The binder covered a largely helical, acidic face of an acyl carrier protein from Aerococcaceae, where glutamates and aspartates surrounded several exposed hydrophobic side chains.

Target sequence: MNTFETVQKLIVDKFGVTKEDVTPQMTFDDLGADSLDVVEFVMEVEDQFGIEFEDDRIESLNNIQDAVAYIDELKGQ

Starting antibody Fv: VH: QVQLVQSGAEVKKPGASVKVSCKAFGYTYKRRLIHWVRQAPGQGLEWVGWIYLPRGLAKYAQKFQGRVTMTRDTSISTAYMELSRLRSDDTAVYYCARPINKGGGGGLAVWGQGTMVTVSS VL: DIQMTQSPSSVSASVGDRVTIACRASQDIFSLLNWYQQRPGKAPQLLIYAADNLQSGVPSRFSGSGSGTDFTLTINSLQPEDFATYYCQQGIFFLYTFGGGTKLEIK

This is the structural model for those sequences.
């Protein structure tokens, strides 16, 4: 699975939305996520991809597309 | 070398509270979580929860909701777990643990020595 | 919540034997399955992380396999120090669940 597809599956699994509901522009607010939900999701992504997010970059992530782009950036390193 | 050193054994009466500390040595905070896991005598491992050190946010296992509080003091590299309204079945060794950094799947790589908490009248 | 079923609950074996321990998750956990060894009176120690990665300092006679819901820990050519209790653990979205443990005893 590519990065978006993996992230999509994680969102479906965590938040119980459908695969079709998950779009690149979807925000964590759209998911009803609180601060704890976001921390849990970020840590899960880190473990799935074997990467470590920088704290200041986490706060700049607004939507799924931002997360996917950042993941791909870290994987290319 | 990284170590987690916990506070000493505690003997408490039912209804009391206990606060266990976990101090990190040789450790800079690269990983953001400290987990707490307990083990009653002769029993398996039971996850209690974790604290996210940068913001002090904590997640607790359902069984402990309302009775456990996890805090930290980052200035002295120390995490705390407080369990209130103690009962005899809270008698256990309480461990703190840190997850592996990279590629880890959340595996608990570093463990404290454990703190025995005995609840008896 | 995800339940972890670990089997067998105990096993008797001799030095030199090959032992296999199974762990099953109630739902897909990808490869986010960890294995721990606990000797009597000691804290647990991480053996295998993310299904099949050997933790630093763990002998190569230990190996892990599996993905999805079914996972296995294998110990080749048992040594005296391997007689201990073994736990699997999952942590998808950092909500942790341990298996019930497998006690490995000398025959």

All structures and changes in binding reported here were predicted, and none was measured. Numbering is sequential along each chain. Binder residues are marked VH or VL, and unmarked residues belong to the target.

## Candidate 1

The edits were VH Lys59His/Gly103Val. The lysine had formed a salt bridge with Glu40, and the glycine had grazed Gly50. The model indicated essentially unaltered binding, so the starting design remained the parent sequence. The histidine hydrogen-bonded to Glu40 and met Leu36, while the valine rested on Gly50. These gains may have offset losing the salt bridge and a backbone hydrogen bond from VH Gly106 to Asp47.

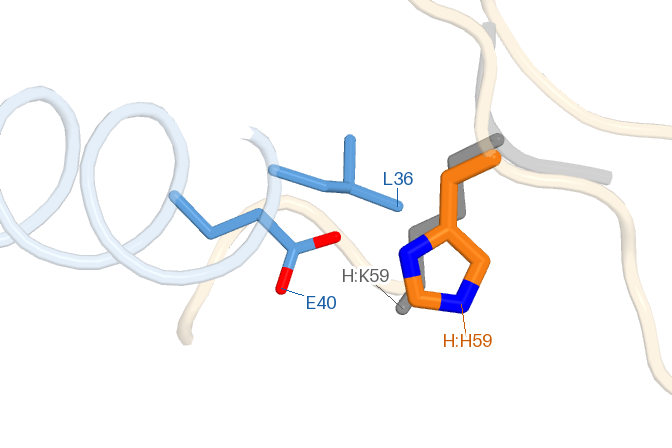
VH Lys59His, with the old side chain in gray, the new one in orange, and target Leu36 and Glu40 in blue. Here and below, any dashes link polar atoms that lie close in one sampled model; the text follows the consensus of the predictions, so the two can differ.

## Candidate 2

VH Tyr52Val/VL Phe93Lys replaced two aromatics. The tyrosine had lain against Val39; the phenylalanine had contacted Leu10, Asp13, Lys14, Phe41 and Glu44, its backbone hydrogen-bonding to Glu44. As a result of the edits, predicted affinity fell. No reliable pose emerged, though lost aromatic packing was a plausible cause.

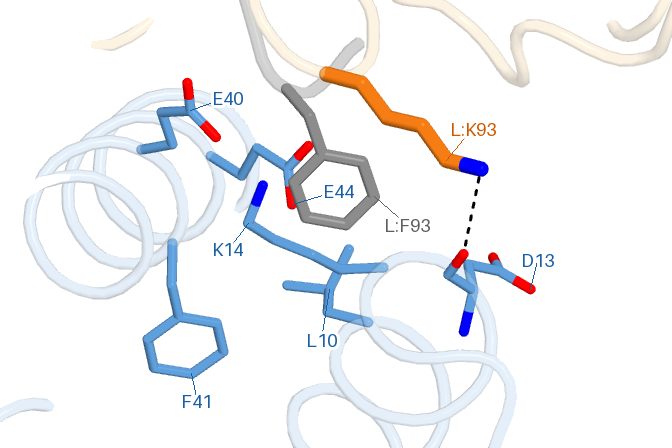
VL Phe93Lys near Leu10, Lys14 and Phe41.

## Candidate 3

VH Arg32Lys/VL Phe93Leu changed the same phenylalanine and an arginine that had bound Glu46, Asp55 and the Phe53 backbone. With these edits included, the binder was expected to underperform the parent sequence. Its placement was uncertain, but preserving charge and hydrophobicity apparently did not suffice.

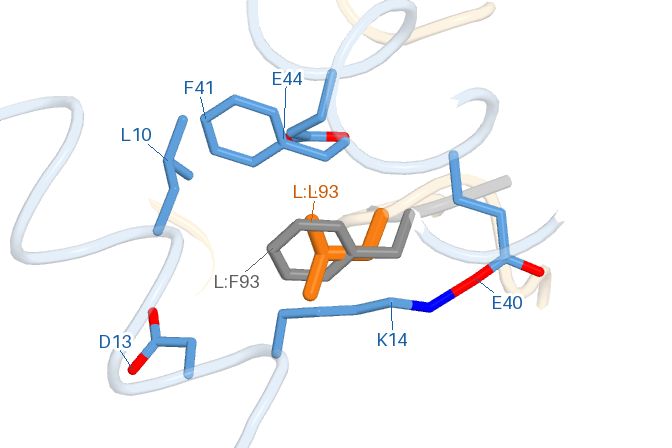
VL Phe93Leu beside Leu10, Phe41 and Glu44.

## Candidate 4

In VH Lys30Ser/VL Phe94Tyr, the lysine had only brushed Glu52, while the phenylalanine had covered Met43 and Asp47. The pair rendered the binder more potent in the prediction and was carried forward. The tyrosine kept both contacts and added a hydrogen bond to Asp47, whereas the serine made no lasting contact. A hydroxyl meeting a carboxylate seemed the likelier contributor, although neither edit was tested alone.

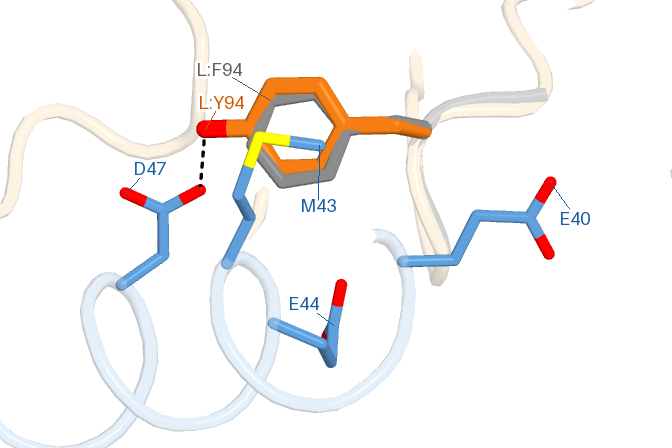
VL Phe94Tyr with Met43 and Asp47.

## Candidate 5

VH Lys102Tyr/VL Phe30Met replaced a lysine lying on Ile51 and Glu52 and a phenylalanine against Lys9, Leu10 and Gln48. Bearing these substitutions, the binder had about the same computed strength, and the parent sequence stood. The tyrosine contacted Gly50 and Ile51, and VH Tyr52 and VH Pro54 engaged Asp55. The methionine made only glancing contacts, perhaps cancelling those gains.

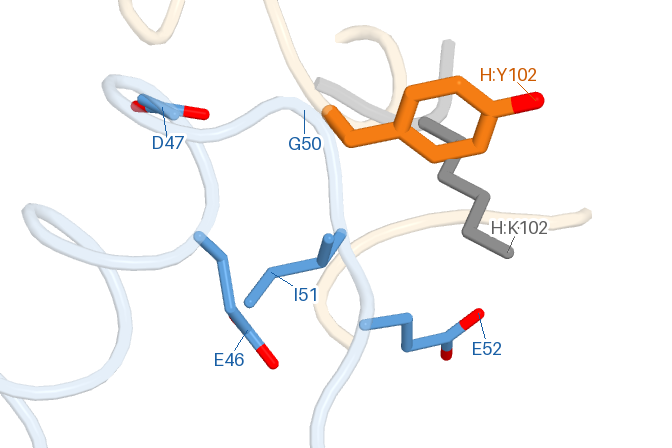
VH Lys102Tyr near Gly50, Ile51 and Glu52.

## Candidate 6

VH Ser30Arg/VL Phe93Leu altered a serine without a steady partner and the ring against Leu10 and Phe41. The model returned impaired binding and no dependable pose. Both candidates containing this leucine had now fallen behind, which suggested a need for the ring without proving it.

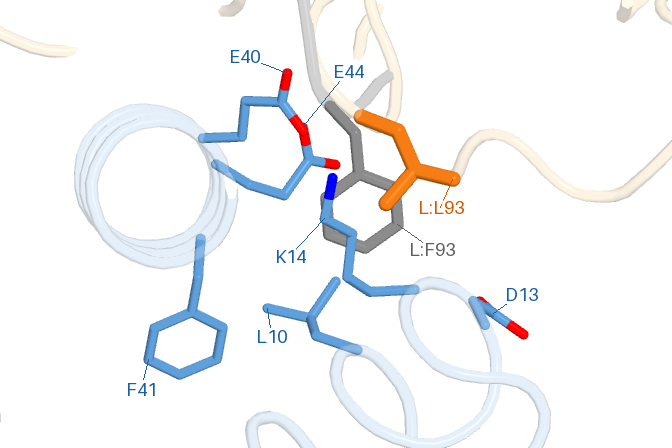
VL Phe93Leu among Leu10, Asp13, Lys14 and Phe41.

## Candidate 7

Before VH Arg55Asp/VL Tyr94Trp, the arginine had hydrogen-bonded to Ser35 and the tyrosine to Asp47. Predicted affinity declined as a result, and the complex could not be modelled with confidence. The acidic surface may have repelled the aspartate, or the bulkier tryptophan, lacking the hydroxyl, may have fitted poorly.

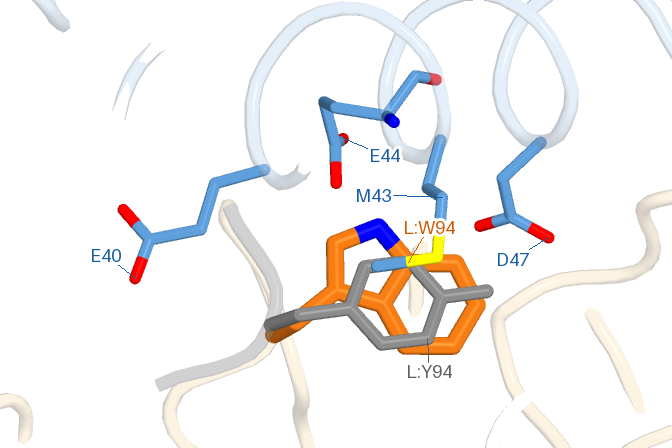
VL Tyr94Trp beside Met43, Glu44 and Asp47.

## Candidate 8

VH Tyr52Phe/VL Tyr94Thr changed one tyrosine on Val39 and another on Met43 and Asp47. With both edits present, the binder was predicted to trail the parent sequence. The phenylalanine reached Val39 and Met43, but the threonine kept only Met43, probably being too short to reach Asp47. VH Trp50 also lost its contact with Met43.

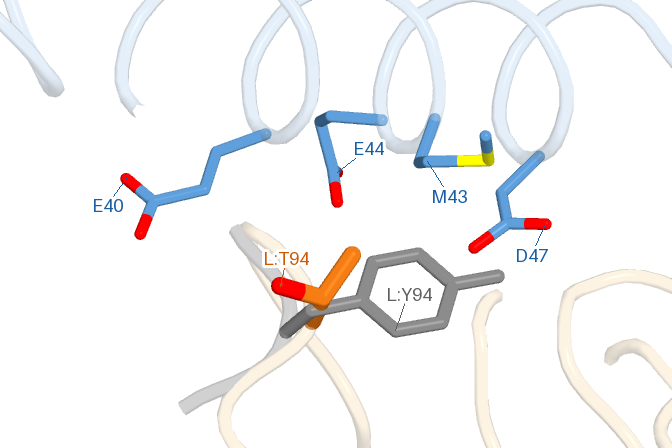
VL Tyr94Thr with Met43 and Asp47.

## Candidate 9

VH Arg55Phe/Gly104Val replaced the arginine bonded to Ser35 and a glycine that had skimmed Asp47. The edits made the modelled binder more potent and entered the parent sequence. The phenylalanine spread across Val39, Asp55, Ile58 and Glu59, while the valine still scarcely met Asp47. Burying hydrophobic Val39 and Ile58 plausibly outweighed the lost hydrogen bonds, including that from VH Gly106 to Asp47.

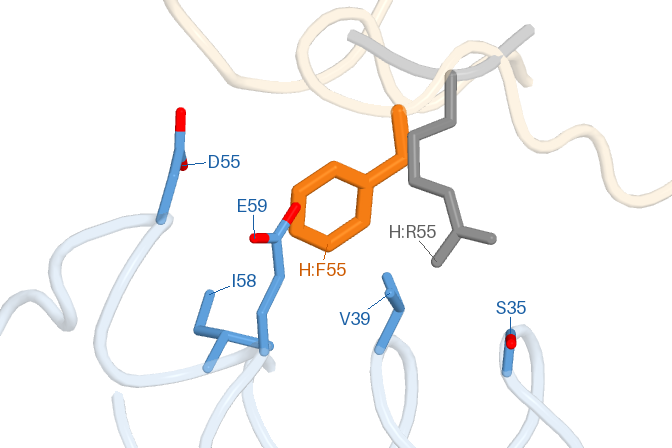
VH Arg55Phe with Ser35, Val39, Asp55, Ile58 and Glu59.

## Candidate 10

In VH Trp50Val/Gly103His, the tryptophan had spanned Leu36, Glu40 and Met43, and the glycine had lightly touched Glu46, Asp47 and Gly50. Bearing this pair, the binder was predicted to bind far less strongly. No trustworthy pose was available, but valine seemed too small to cover the same stretch of helix.

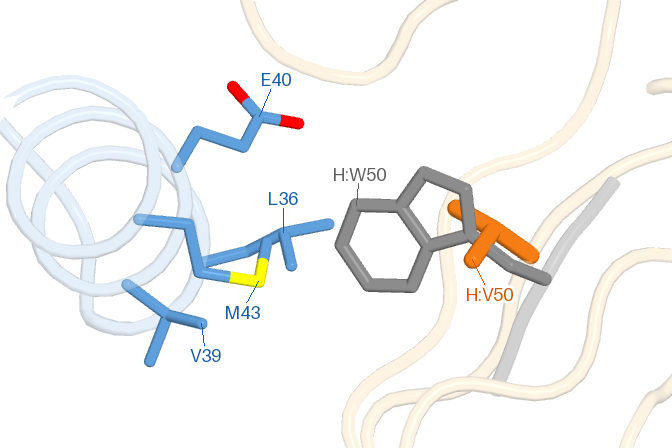
VH Trp50Val near Leu36, Glu40 and Met43.

## Candidate 11

VH Phe55Leu/Gly105Tyr exchanged the ring over Val39 and Ile58 and a glycine at the edge of Asp47. The model reported weaker binding. Although the tyrosine's backbone hydrogen-bonded to Asp47, the leucine merely grazed Val39, suggesting that this patch rewarded a broad ring over hydrophobicity alone.

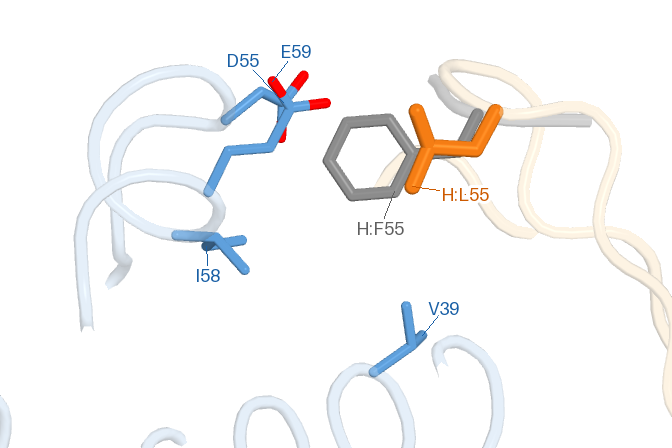
VH Phe55Leu beside Val39, Asp55, Ile58 and Glu59.

## Candidate 12

The edits were VH Lys102Pro/VL Leu32Lys. In the parent sequence, the lysine had formed a salt bridge with Glu52, and the leucine had hardly reached Glu44 and Gln48. A large gain in predicted affinity resulted, and both edits were kept. VL Lys32 formed salt bridges with Glu44 and Asp47, VL Ile92 regained contact with Glu44, and the proline rested on Glu52. Placing a positive charge between two carboxylates probably helped, and proline may also have stiffened the glycine-rich CDR-H3.

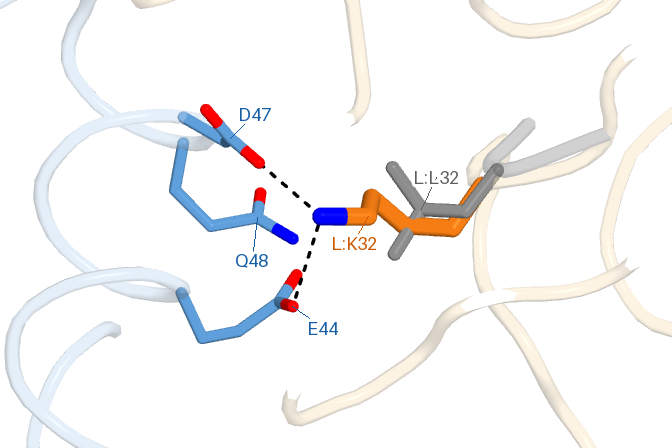
VL Leu32Lys with Glu44, Asp47 and Gln48.

## Candidate 13

VL Phe30Ser/Phe93Arg removed one ring from Lys9 and Leu10 and another from the patch around Leu10 and Phe41. Carrying these edits, the binder was expected to fall short of the parent sequence. The serine had no stable partner, and the arginine only hydrogen-bonded to the Asp13 backbone. Polar side chains apparently could not replace the nonpolar packing.

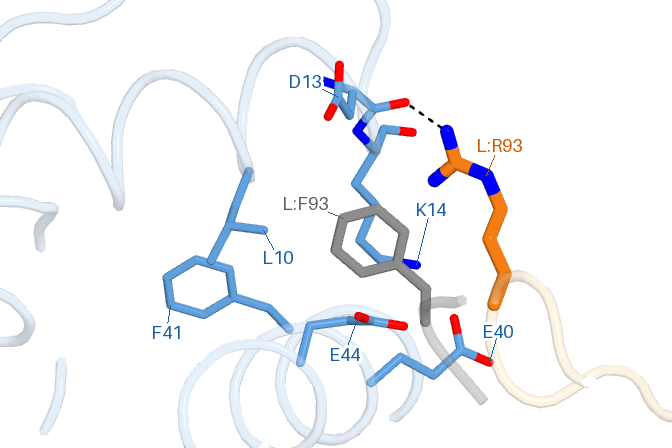
VL Phe93Arg near Leu10, Asp13 and Phe41.

## Candidate 14

VH Tyr52Arg/VL Lys32Ala replaced a tyrosine that by then touched Val39 and Met43 and hydrogen-bonded to Asp55, along with the lysine bridging Glu44 and Asp47. The pair left the binder far less potent in the model. The arginine formed a salt bridge with Asp55, but the alanine made no steady contact. The new ion pair probably could not repay the lost lysine bridges and aromatic packing.

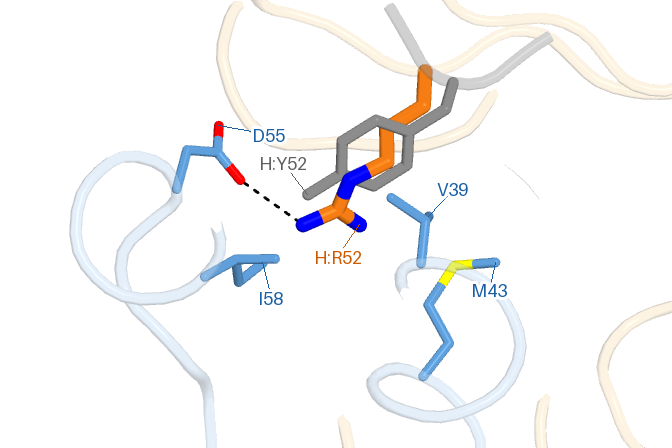
VH Tyr52Arg beside Val39, Met43 and Asp55.

## Candidate 15

In VH Arg32Lys/Leu33Tyr, the arginine had been paired with Glu52 and Asp55, and the leucine had sat on Met43. So substituted, the binder bound much less strongly in the prediction. The lysine only brushed the acids, while the tyrosine stayed on Met43 and VH Tyr52 lost that contact. Lysine may have lacked the reach of arginine's forked end, and the added ring may have crowded its neighbours.

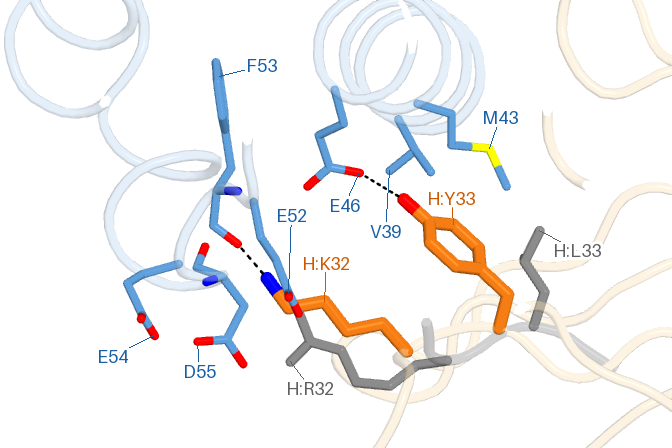
VH Arg32Lys/Leu33Tyr with Met43, Glu52, Glu54 and Asp55.

## Candidate 16

VL Phe30Ser/Phe93Thr again replaced both rings around Leu10. The model indicated impaired binding, and the parent sequence was retained. The serine found no lasting contact, the threonine only skimmed Glu40, and VH Tyr52 and VH Phe55 lost interactions with Asp55. The small polar residues presumably left Leu10 and Phe41 uncovered.

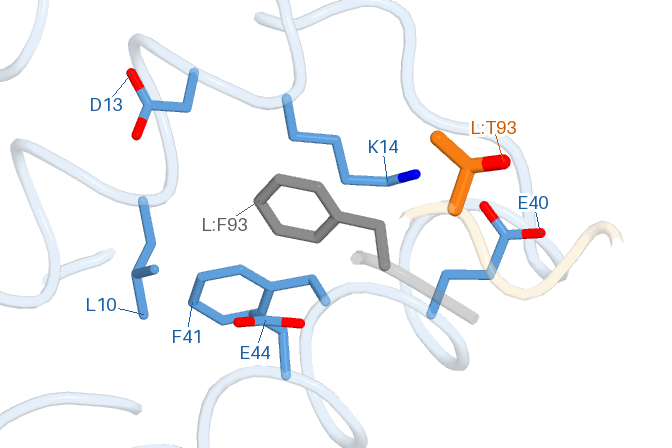
VL Phe93Thr near Leu10, Glu40 and Phe41.

## The resulting design

Candidate 12 was the best overall, combining VH Lys30Ser/Arg55Phe/Lys102Pro/Gly104Val with VL Leu32Lys/Phe94Tyr. It was predicted to bind far better than the start, with moderate confidence in its interface.

Final sequence: VH: QVQLVQSGAEVKKPGASVKVSCKAFGYTYSRRLIHWVRQAPGQGLEWVGWIYLPFGLAKYAQKFQGRVTMTRDTSISTAYMELSRLRSDDTAVYYCARPINPGVGGGLAVWGQGTMVTVSS VL: DIQMTQSPSSVSASVGDRVTIACRASQDIFSKLNWYQQRPGKAPQLLIYAADNLQSGVPSRFSGSGSGTDFTLTINSLQPEDFATYYCQQGIFYLYTFGGGTKLEIK

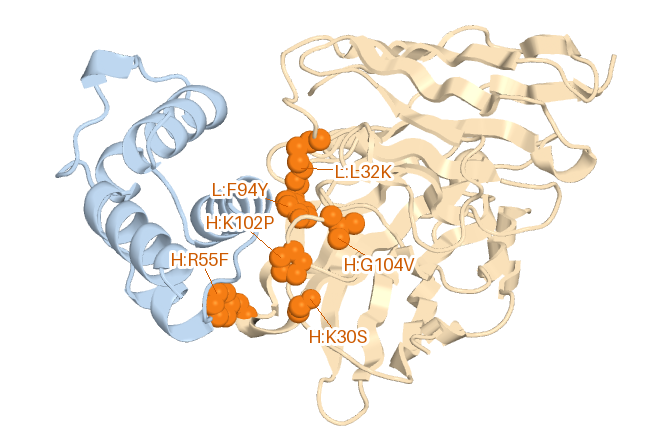
The final complex, with the target in pale blue, the binder in pale orange, and side chains differing from the start as orange spheres.

Because edits came in pairs, individual preferences remained inferences. The predictions favored aromatic rings on the hydrophobic patches: VH Trp50 and VH Tyr52 across Leu36, Val39 and Met43, VH Phe55 on Val39 and Ile58, and VL Phe93 against Leu10 and Phe41. For the surrounding acids, they favored VL Lys32 between Glu44 and Asp47, VH Arg32 at Glu52 and Asp55, and the VL Tyr94 hydroxyl at Asp47.

They disfavored candidates that traded those rings for smaller or charged side chains, shortened VH Arg32, or removed the charge at VL Lys32. Even on this acidic target, positive charge appeared useful where it reached carboxylates without displacing aromatic packing.